A minibinder for a DUF2203 domain-containing protein

The target, a DUF2203 domain-containing protein from Chloroflexota (possibly a single domain of it): MPLSREFTLEEARAALRLVRDAVVELQATQRDLRAVKAQINTIGRIHLNNGVVREREMRDLRAEQRRLGEDAQRLIRAITSGGAEIKGIDDGLIDFPTTIGGVPAYWCWRAGEDEIDWWHPRSTGFSGRRPVTEV

The starting minibinder, 74 residues long: SDEDEEIARLVREVRRYIRIIRRRYGAPDNQLLHFMLSILYDHAASADSPEEARRILRQLDALYREEARKAAQQ

A model of the two together, with the target as the first chain:
Amino acid sequence: MPLSREFTLEEARAALRLVRDAVVELQATQRDLRAVKAQINTIGRIHLNNGVVREREMRDLRAEQRRLGEDAQRLIRAITSGGAEIKGIDDGLIDFPTTIGGVPAYWCWRAGEDEIDWWHPRSTGFSGRRPVTEV
Amino acid sequence: SDEDEEIARLVREVRRYIRIIRRRYGAPDNQLLHFMLSILYDHAASADSPEEARRILRQLDALYREEARKAAQQ
Repeated sequence: MPLSREFTLEEARAALRLVRDAVVELQATQRDLRAVKAQINTIGRIHLNNGVVREREMRDLRAEQRRLGEDAQRLIRAITSGGAEIKGIDDGLIDFPTTIGGVPAYWCWRAGEDEIDWWHPRSTGFSGRRPVTEV
Repeated sequence: SDEDEEIARLVREVRRYIRIIRRRYGAPDNQLLHFMLSILYDHAASADSPEEARRILRQLDALYREEARKAAQQ
């Protein structure tokens, strides 16, 4: 049984207000995970030559990676539990399902925008965004 | 250790399997799915036992199947 729902524009705007801080936090968490993964990979290459000295550093980085991963999963659940769809984490792209003119569509928001002011058909994705005034 | 080697093998096998399936059948490939799979692979790789690694990898497989099902409905 699908759990998806459809939003009016005002429902999507209200739902966004509840989750936008979590989207920003998820963006930061992804950046932090990238940094930790890069550090783990660097130490992994060096570890073959200096294993004893690096074991504590590797353990600490793995623990941080797990904690950040758990945080990311929590944030994703918080954002999506009400029906929002995450389309991009780096850019903070969030879509809310709708139907416009009989066509499946999304109310569309990108982190940094003040409000939901755009929509697009499901088929075009973000690149086909149109102002909500042209509904 | 023997357990660490088994865990690494399990993770490699599942990662290869998912990659092959994705390429061959055109299953969903989006930023969120990729990110969530990456998290679960990392968790499985650092699991305390092969049993825990298998449990996490089953969660990963279930996630992939659910996303494939959603894509087929669209």

The site lies mainly on the target's helices. Its nonpolar part includes target L33, A72 and I76, joined by I86 on a strand and I89 in a loop, and its polar part includes target K37, Q65 and R66. The binder lays its second helix across both, with L32, F35 and M36 on the nonpolar part, I39 in the middle, and D42, H43 and S46 on the polar part. All structures and outcomes here are computed, not measured, each effect coming from a comparison of predicted complexes. Mutations are always in the binder.

The mutant D42T is predicted to bind much worse than the starting design. Binder D42 forms a salt bridge with target K37, and both touches and hydrogen-bonds to target Q65. Threonine is uncharged and branches close to the backbone, so it probably suits neither the lysine nor the helix. No reliable complex emerges to confirm this.

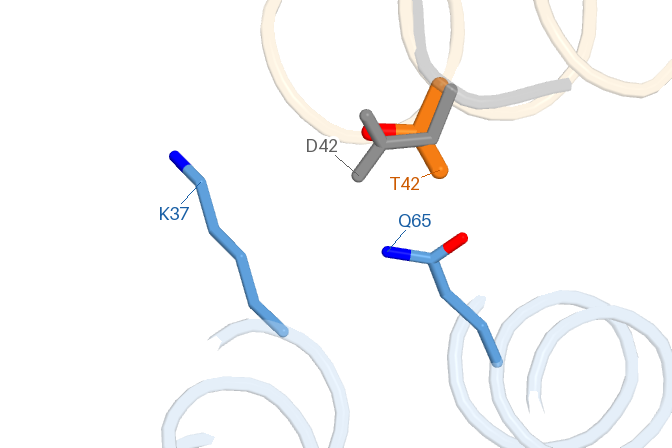
D42T beside target K37 and Q65, with the old side chain in gray, the new one in orange and target residues in blue. Each close-up shows one of several predicted models, with close polar atoms joined by dashes; the description keeps to bonds found in a majority of the models.

With F35V, predicted affinity decreases sharply. The binder's phenylalanine ring lies against target Q30, L33, A72, I76 and I89, a largely hydrophobic pocket. The mutant cannot be placed with confidence, presumably because valine, although nonpolar, is too short to fill that space.

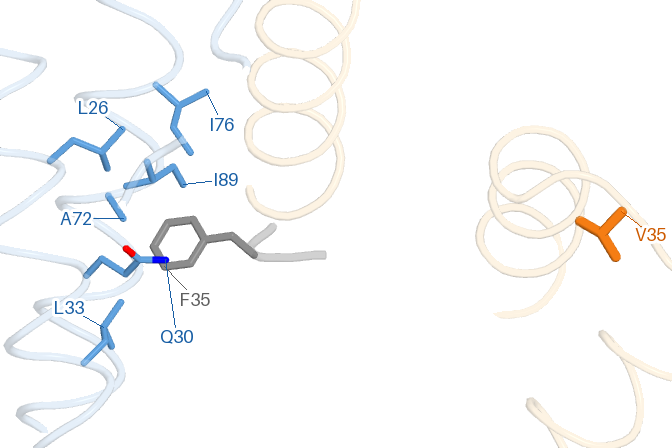
F35V, laid onto the earlier design's pose, among target L26, Q30, L33, A72, I76 and I89.

L32K and D42E together give a mutant predicted to bind far worse, with no dependable binding geometry. Lysine puts a charge where binder L32 rests on target I76 and I86, while glutamate keeps the charge that pairs with target K37 but carries it on a longer arm. Either change could be responsible.

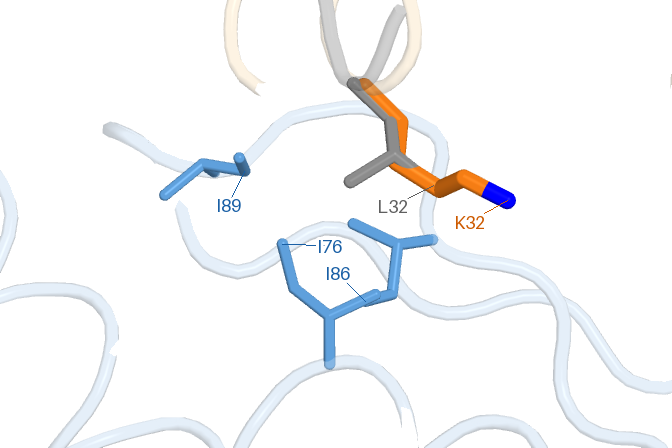
L32K with target I76, I86 and I89.

I39A causes a large decrease in predicted affinity. Binder I39 covers target G69 and Q73, and because glycine has no side chain, it leaves room for a bulky partner. Alanine would probably leave a gap there, though the mutant's position is too uncertain to show one.

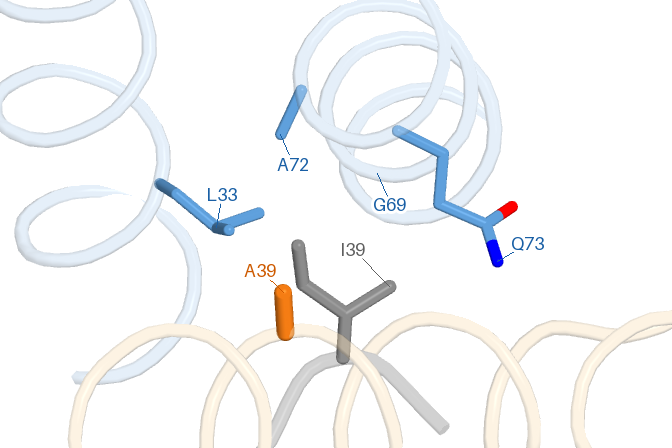
I39A with target L33, G69, A72 and Q73.

The mutant S46N is predicted to bind much better. Serine hydrogen-bonds to target R66, whereas asparagine lies against target R62, hydrogen-bonds to Q65 and makes a backbone hydrogen bond with R66. Its longer amide side chain can both donate and accept hydrogen bonds, which seems to suit this polar cluster. Binder E52, on the third helix, also gains a salt bridge with target R66. S46N is carried forward in the best design so far.

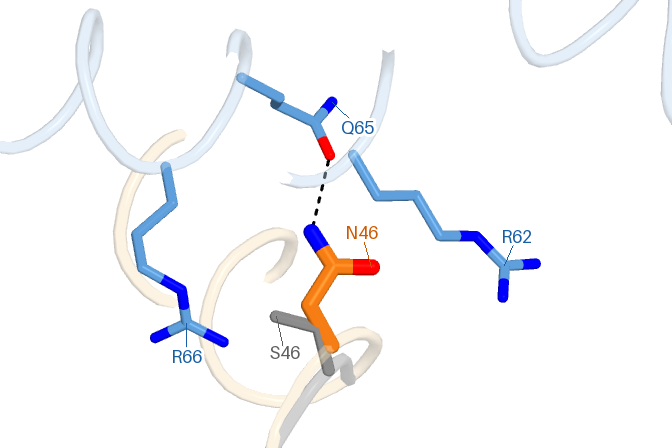
S46N with target R62, Q65 and R66.

Combining H43L with the reversion N46S decreases predicted affinity greatly. Binder H43 now rests on target G69, and its leucine replacement leans on target R66 instead. The restored serine only grazes target R62, Q65 and R66. Losing the asparagine's hydrogen bonds is a likely cause, but the leucine's share cannot be separated.

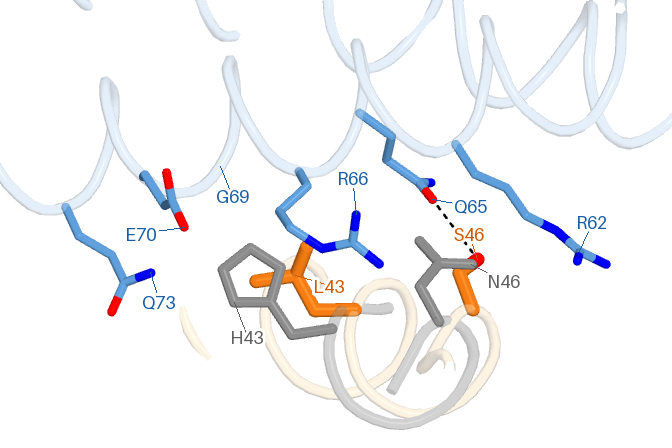
N46S and H43L with target R62, Q65, R66, G69, E70 and Q73.

L32V is predicted to bind worse than the best design so far. Valine still reaches target I76 and I86, and binder Q59 gains a hydrogen bond to target Q73. Along the second helix, however, binder I39 loses touch with target Q73, and binder D42 and N46 lose hydrogen bonds to target Q65 and R66, respectively. The shorter side chain may change how the whole helix sits.

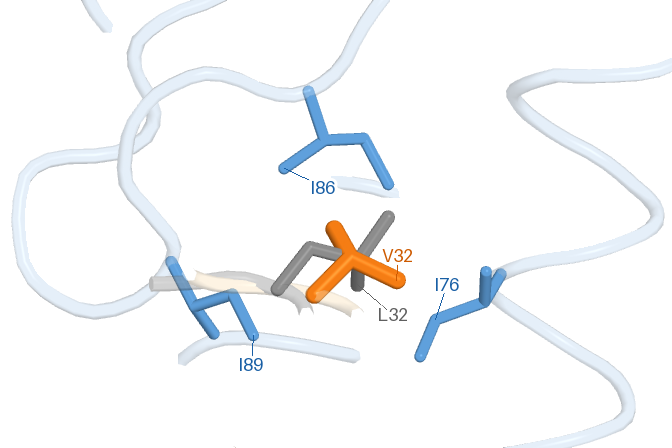
L32V with target I76, I86 and I89.

For I39R with A47E, predicted affinity decreases steeply. Like the isoleucine, arginine touches target G69, and it trades packing against target Q73 for a hydrogen bond, but the binder adopts a different pose. Binder position 47, in a loop, makes no lasting contact before or after. A long, charged residue may fit poorly at the center of the interface, although neither mutation is tested alone.

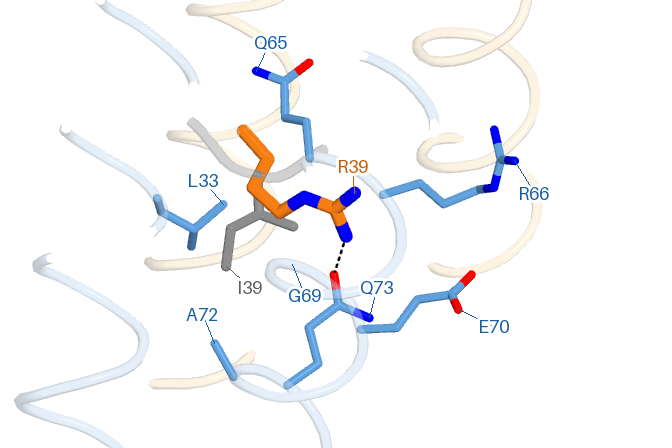
I39R with target residues including L33, G69, A72 and Q73.

The mutant F35Y is predicted to bind worse. Tyrosine keeps the ring's contacts with target Q30, A72, I76 and I89 and adds a hydrogen bond to Q30, but no longer rests on target L33. Accommodating the hydroxyl may shift the ring, at a cost the new bond does not repay.

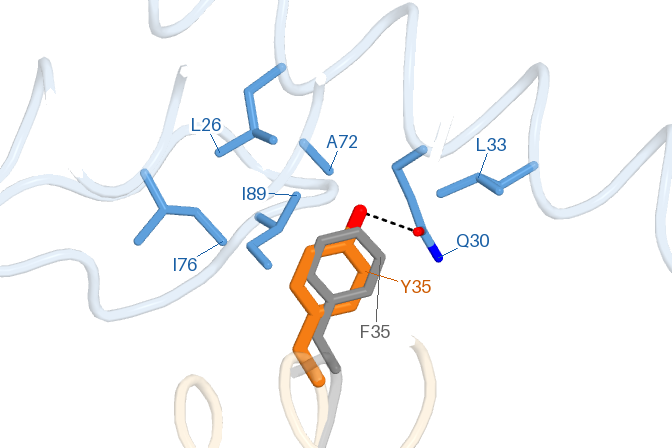
F35Y among target L26, Q30, L33, A72, I76 and I89.

With L32Y, predicted affinity decreases. Tyrosine lies on target I76 and I86 just as leucine does, and binder Q31 gains a contact with target G88. These contacts do not explain the decline.

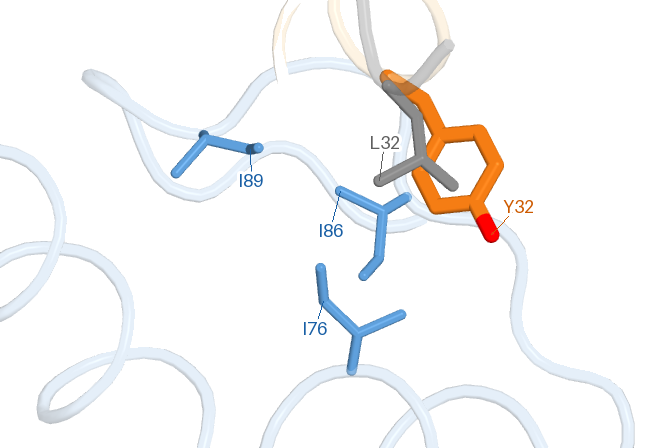
L32Y with target I76, I86 and I89.

E52M is predicted to bind much worse. Methionine cannot replace the salt bridge between binder E52 and target R66, and the mutant finds no trustworthy placement. This suggests that the charge pair helps hold the binder in position, even though it comes from outside the main binding helix.

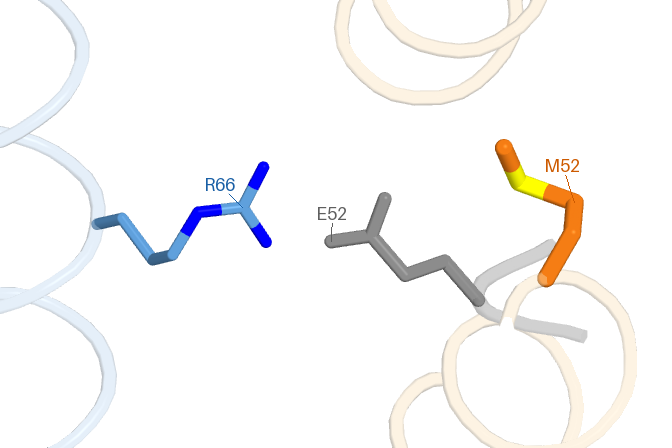
E52M, laid onto the earlier design's pose, with target R66.

Pairing L32K with Q59R decreases predicted affinity. Lysine keeps the leucine's contacts with target I76 and I86, probably through its hydrocarbon stem. Where binder Q59 only brushes target Q73, arginine hydrogen-bonds to it, but also approaches the like charge of target R77. Binder M36 and I39 gain contacts with target Q73 and L33, respectively, while binder H43 leaves target G69. Either new positive charge could be unfavorable in its surroundings.

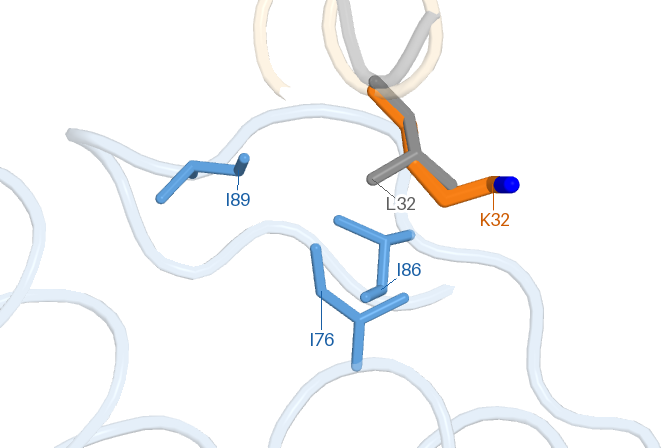
L32K with target I76, I86 and I89.

M36E and H43F together give a mutant predicted to bind better. Glutamate rests on target I76 as methionine does. Histidine touches target G69, whereas phenylalanine spreads over target R66, G69, E70 and Q73, and binder Q59 gains a hydrogen bond to target Q73. A larger, nonpolar ring covering the glycine and the stems of its neighbors is a plausible explanation, but neither mutation is isolated. Both join S46N in the best design so far.

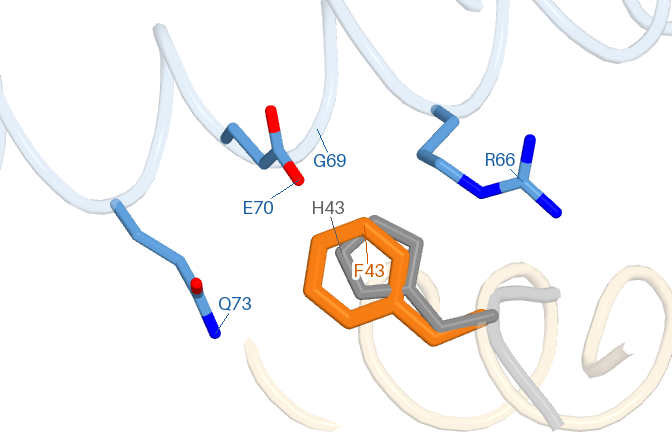
H43F with target R66, G69, E70 and Q73.

F35S with Q59I brings a large decrease in predicted affinity. Serine hydrogen-bonds to target Q30 but gives up the ring's packing, and isoleucine cannot keep the glutamine's hydrogen bond to target Q73. Binder E36 also parts from target I76, while binder Q31 meets target G88. An emptied pocket would agree with the result for F35V, though Q59I may contribute.

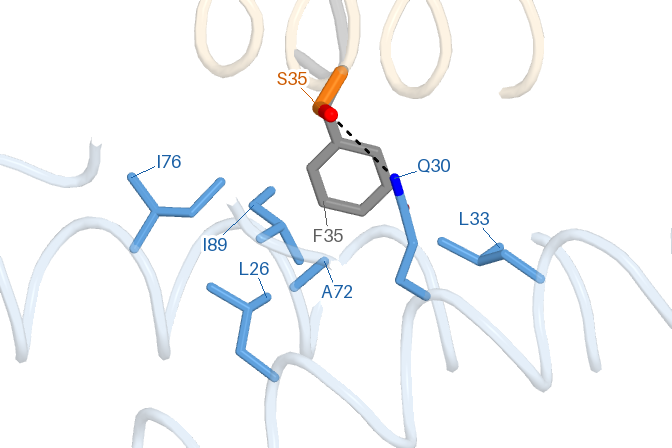
F35S among target L26, Q30, L33, A72, I76 and I89.

The mutant carrying Q31D and R69Y is predicted to bind about as well as the best design so far. Binder position 31 stays in only glancing contact with target K87 and G88. Binder R69 scarcely reaches target M1, whereas tyrosine rests on it and hydrogen-bonds to the backbone of target P2. Contacts at a chain end may be worth little, or the two mutations may offset each other. Neither is kept.

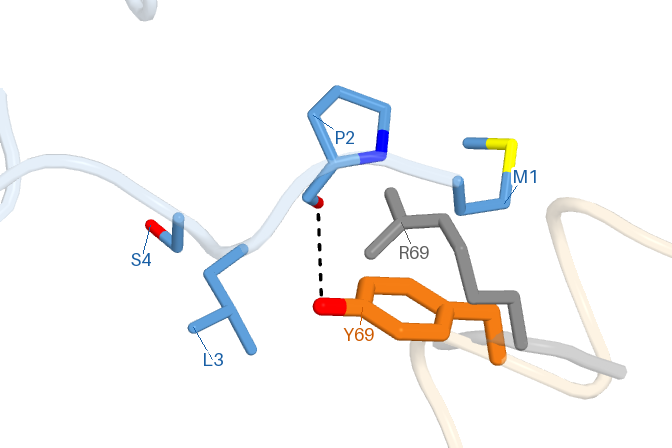
R69Y with target M1, P2, L3 and S4.

F35Y combined with Q73I, at the binder's own position 73, leaves predicted affinity essentially unchanged. This time tyrosine keeps all the phenylalanine's partners, including target L33, and adds a contact with target L26 and a hydrogen bond to Q30. Binder position 73 only skims the target's N-terminus with either side chain. The pocket can apparently accept tyrosine in some settings, but both the background and the accompanying mutation differ from the earlier F35Y. The pair is not carried forward.

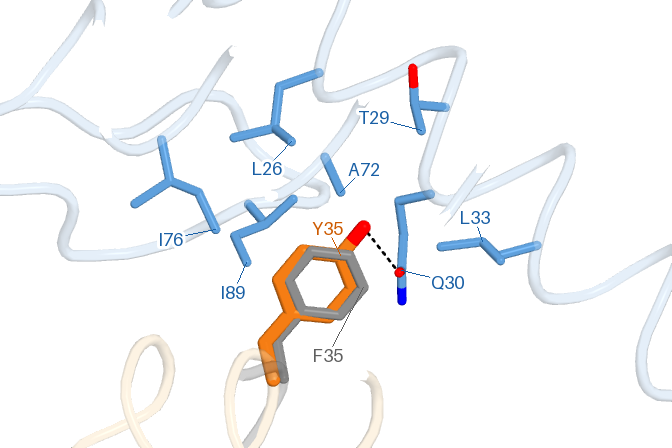
F35Y among target L26, T29, Q30, L33, A72, I76 and I89.

With D48E, predicted affinity stays about the same. In the best design so far, binder D48 reaches from a loop to form a salt bridge with target R66, which the glutamate hardly contacts. That bridge appears dispensable, perhaps because binder E52 also pairs with the arginine. Aspartate is retained.

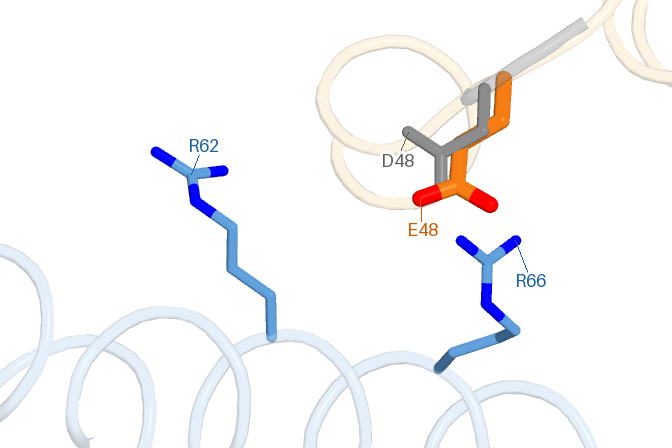
D48E with target R62 and R66.

F43R with A45L is predicted to bind worse. Arginine exchanges the ring's broad coverage of target R66, G69, E70 and Q73 for a hydrogen bond to Q73, and binder D48 loses its salt bridge with target R66. Binder A45 just reaches target R62, and leucine there has no steady partner. The lost packing and a positive charge near target R66 are plausible causes, but an effect of A45L cannot be excluded.

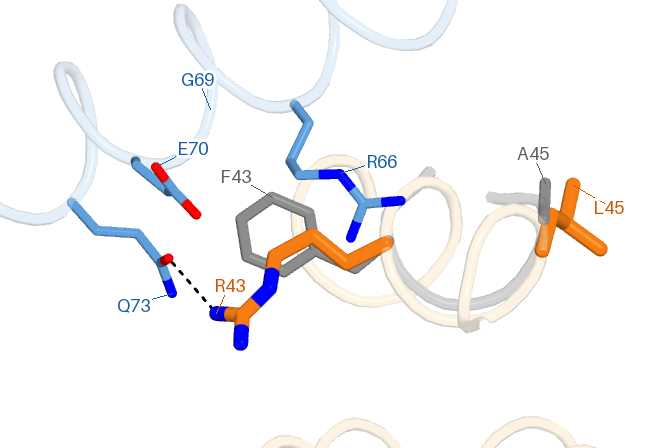
F43R and A45L with target R66, G69, E70 and Q73.

Predicted affinity decreases when D42Y and F43N are made together. Tyrosine keeps the contact with target Q65 and reaches target L33, but forfeits the salt bridge to K37. Asparagine retains only a faint contact with target R66 from the surface the ring covers, and binder Q59 loses its hydrogen bond to target Q73. Both mutations remove interactions, so they may share the cost.

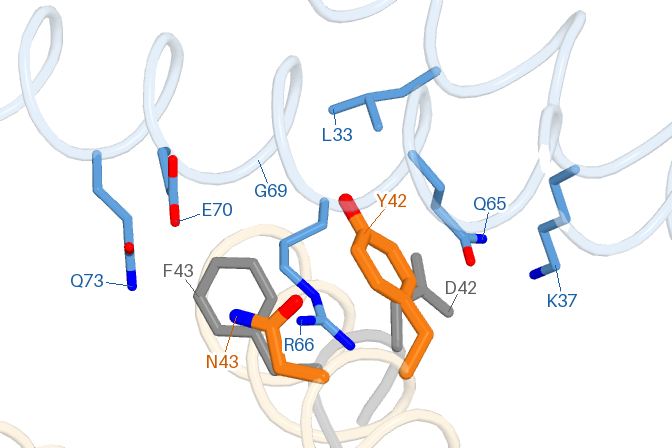
F43N and D42Y with target L33, K37, Q65, R66, G69, E70 and Q73.

The best design overall carries M36E, H43F and S46N. It is predicted to bind much better than the starting design, and its interface is modeled with confidence.

Its sequence: SDEDEEIARLVREVRRYIRIIRRRYGAPDNQLLHFELSILYDFAANADSPEEARRILRQLDALYREEARKAAQQ

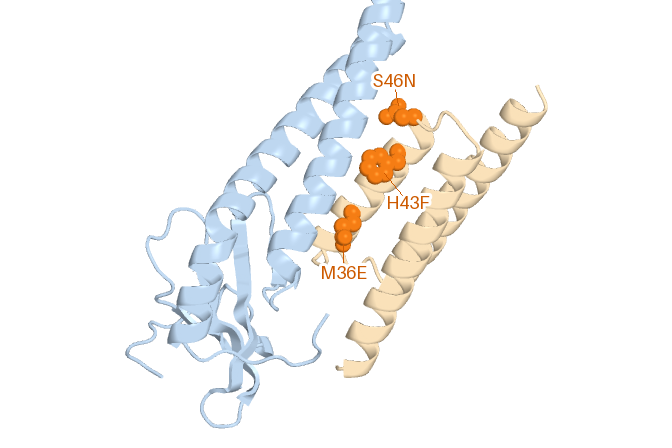
The whole final complex, with the target in pale blue, the binder in pale orange and the side chains changed by M36E, H43F and S46N as orange spheres.

Against this target, the predictions favor a helix that offers well-fitted hydrophobic side chains to one part of the site and polar partners to the other. Binder position 35 calls for an aromatic ring in the pocket around target L33, A72, I76 and I89, with phenylalanine the safer choice and tyrosine showing no advantage. Leucine is the preferred residue of those tried at binder position 32, against target I76 and I86. Around target G69 and Q73, the favored arrangement has isoleucine at binder position 39 and phenylalanine at 43, the latter introduced together with glutamate at 36.

On the polar part, the predictions favor asparagine at binder position 46 to engage target R62, Q65 and R66, aspartate at 42 to pair with target K37, and glutamate at 52 to pair with target R66. Binder positions 31, 48, 69 and 73 appear more tolerant, on limited evidence. The changes to avoid are shrinking the binder's hydrophobic residues at 32, 35 and 39 and removing its acids at 42 and 52. Positive charges at binder positions 32, 39, 43 and 59 also look unpromising, although each is tried only alongside another mutation.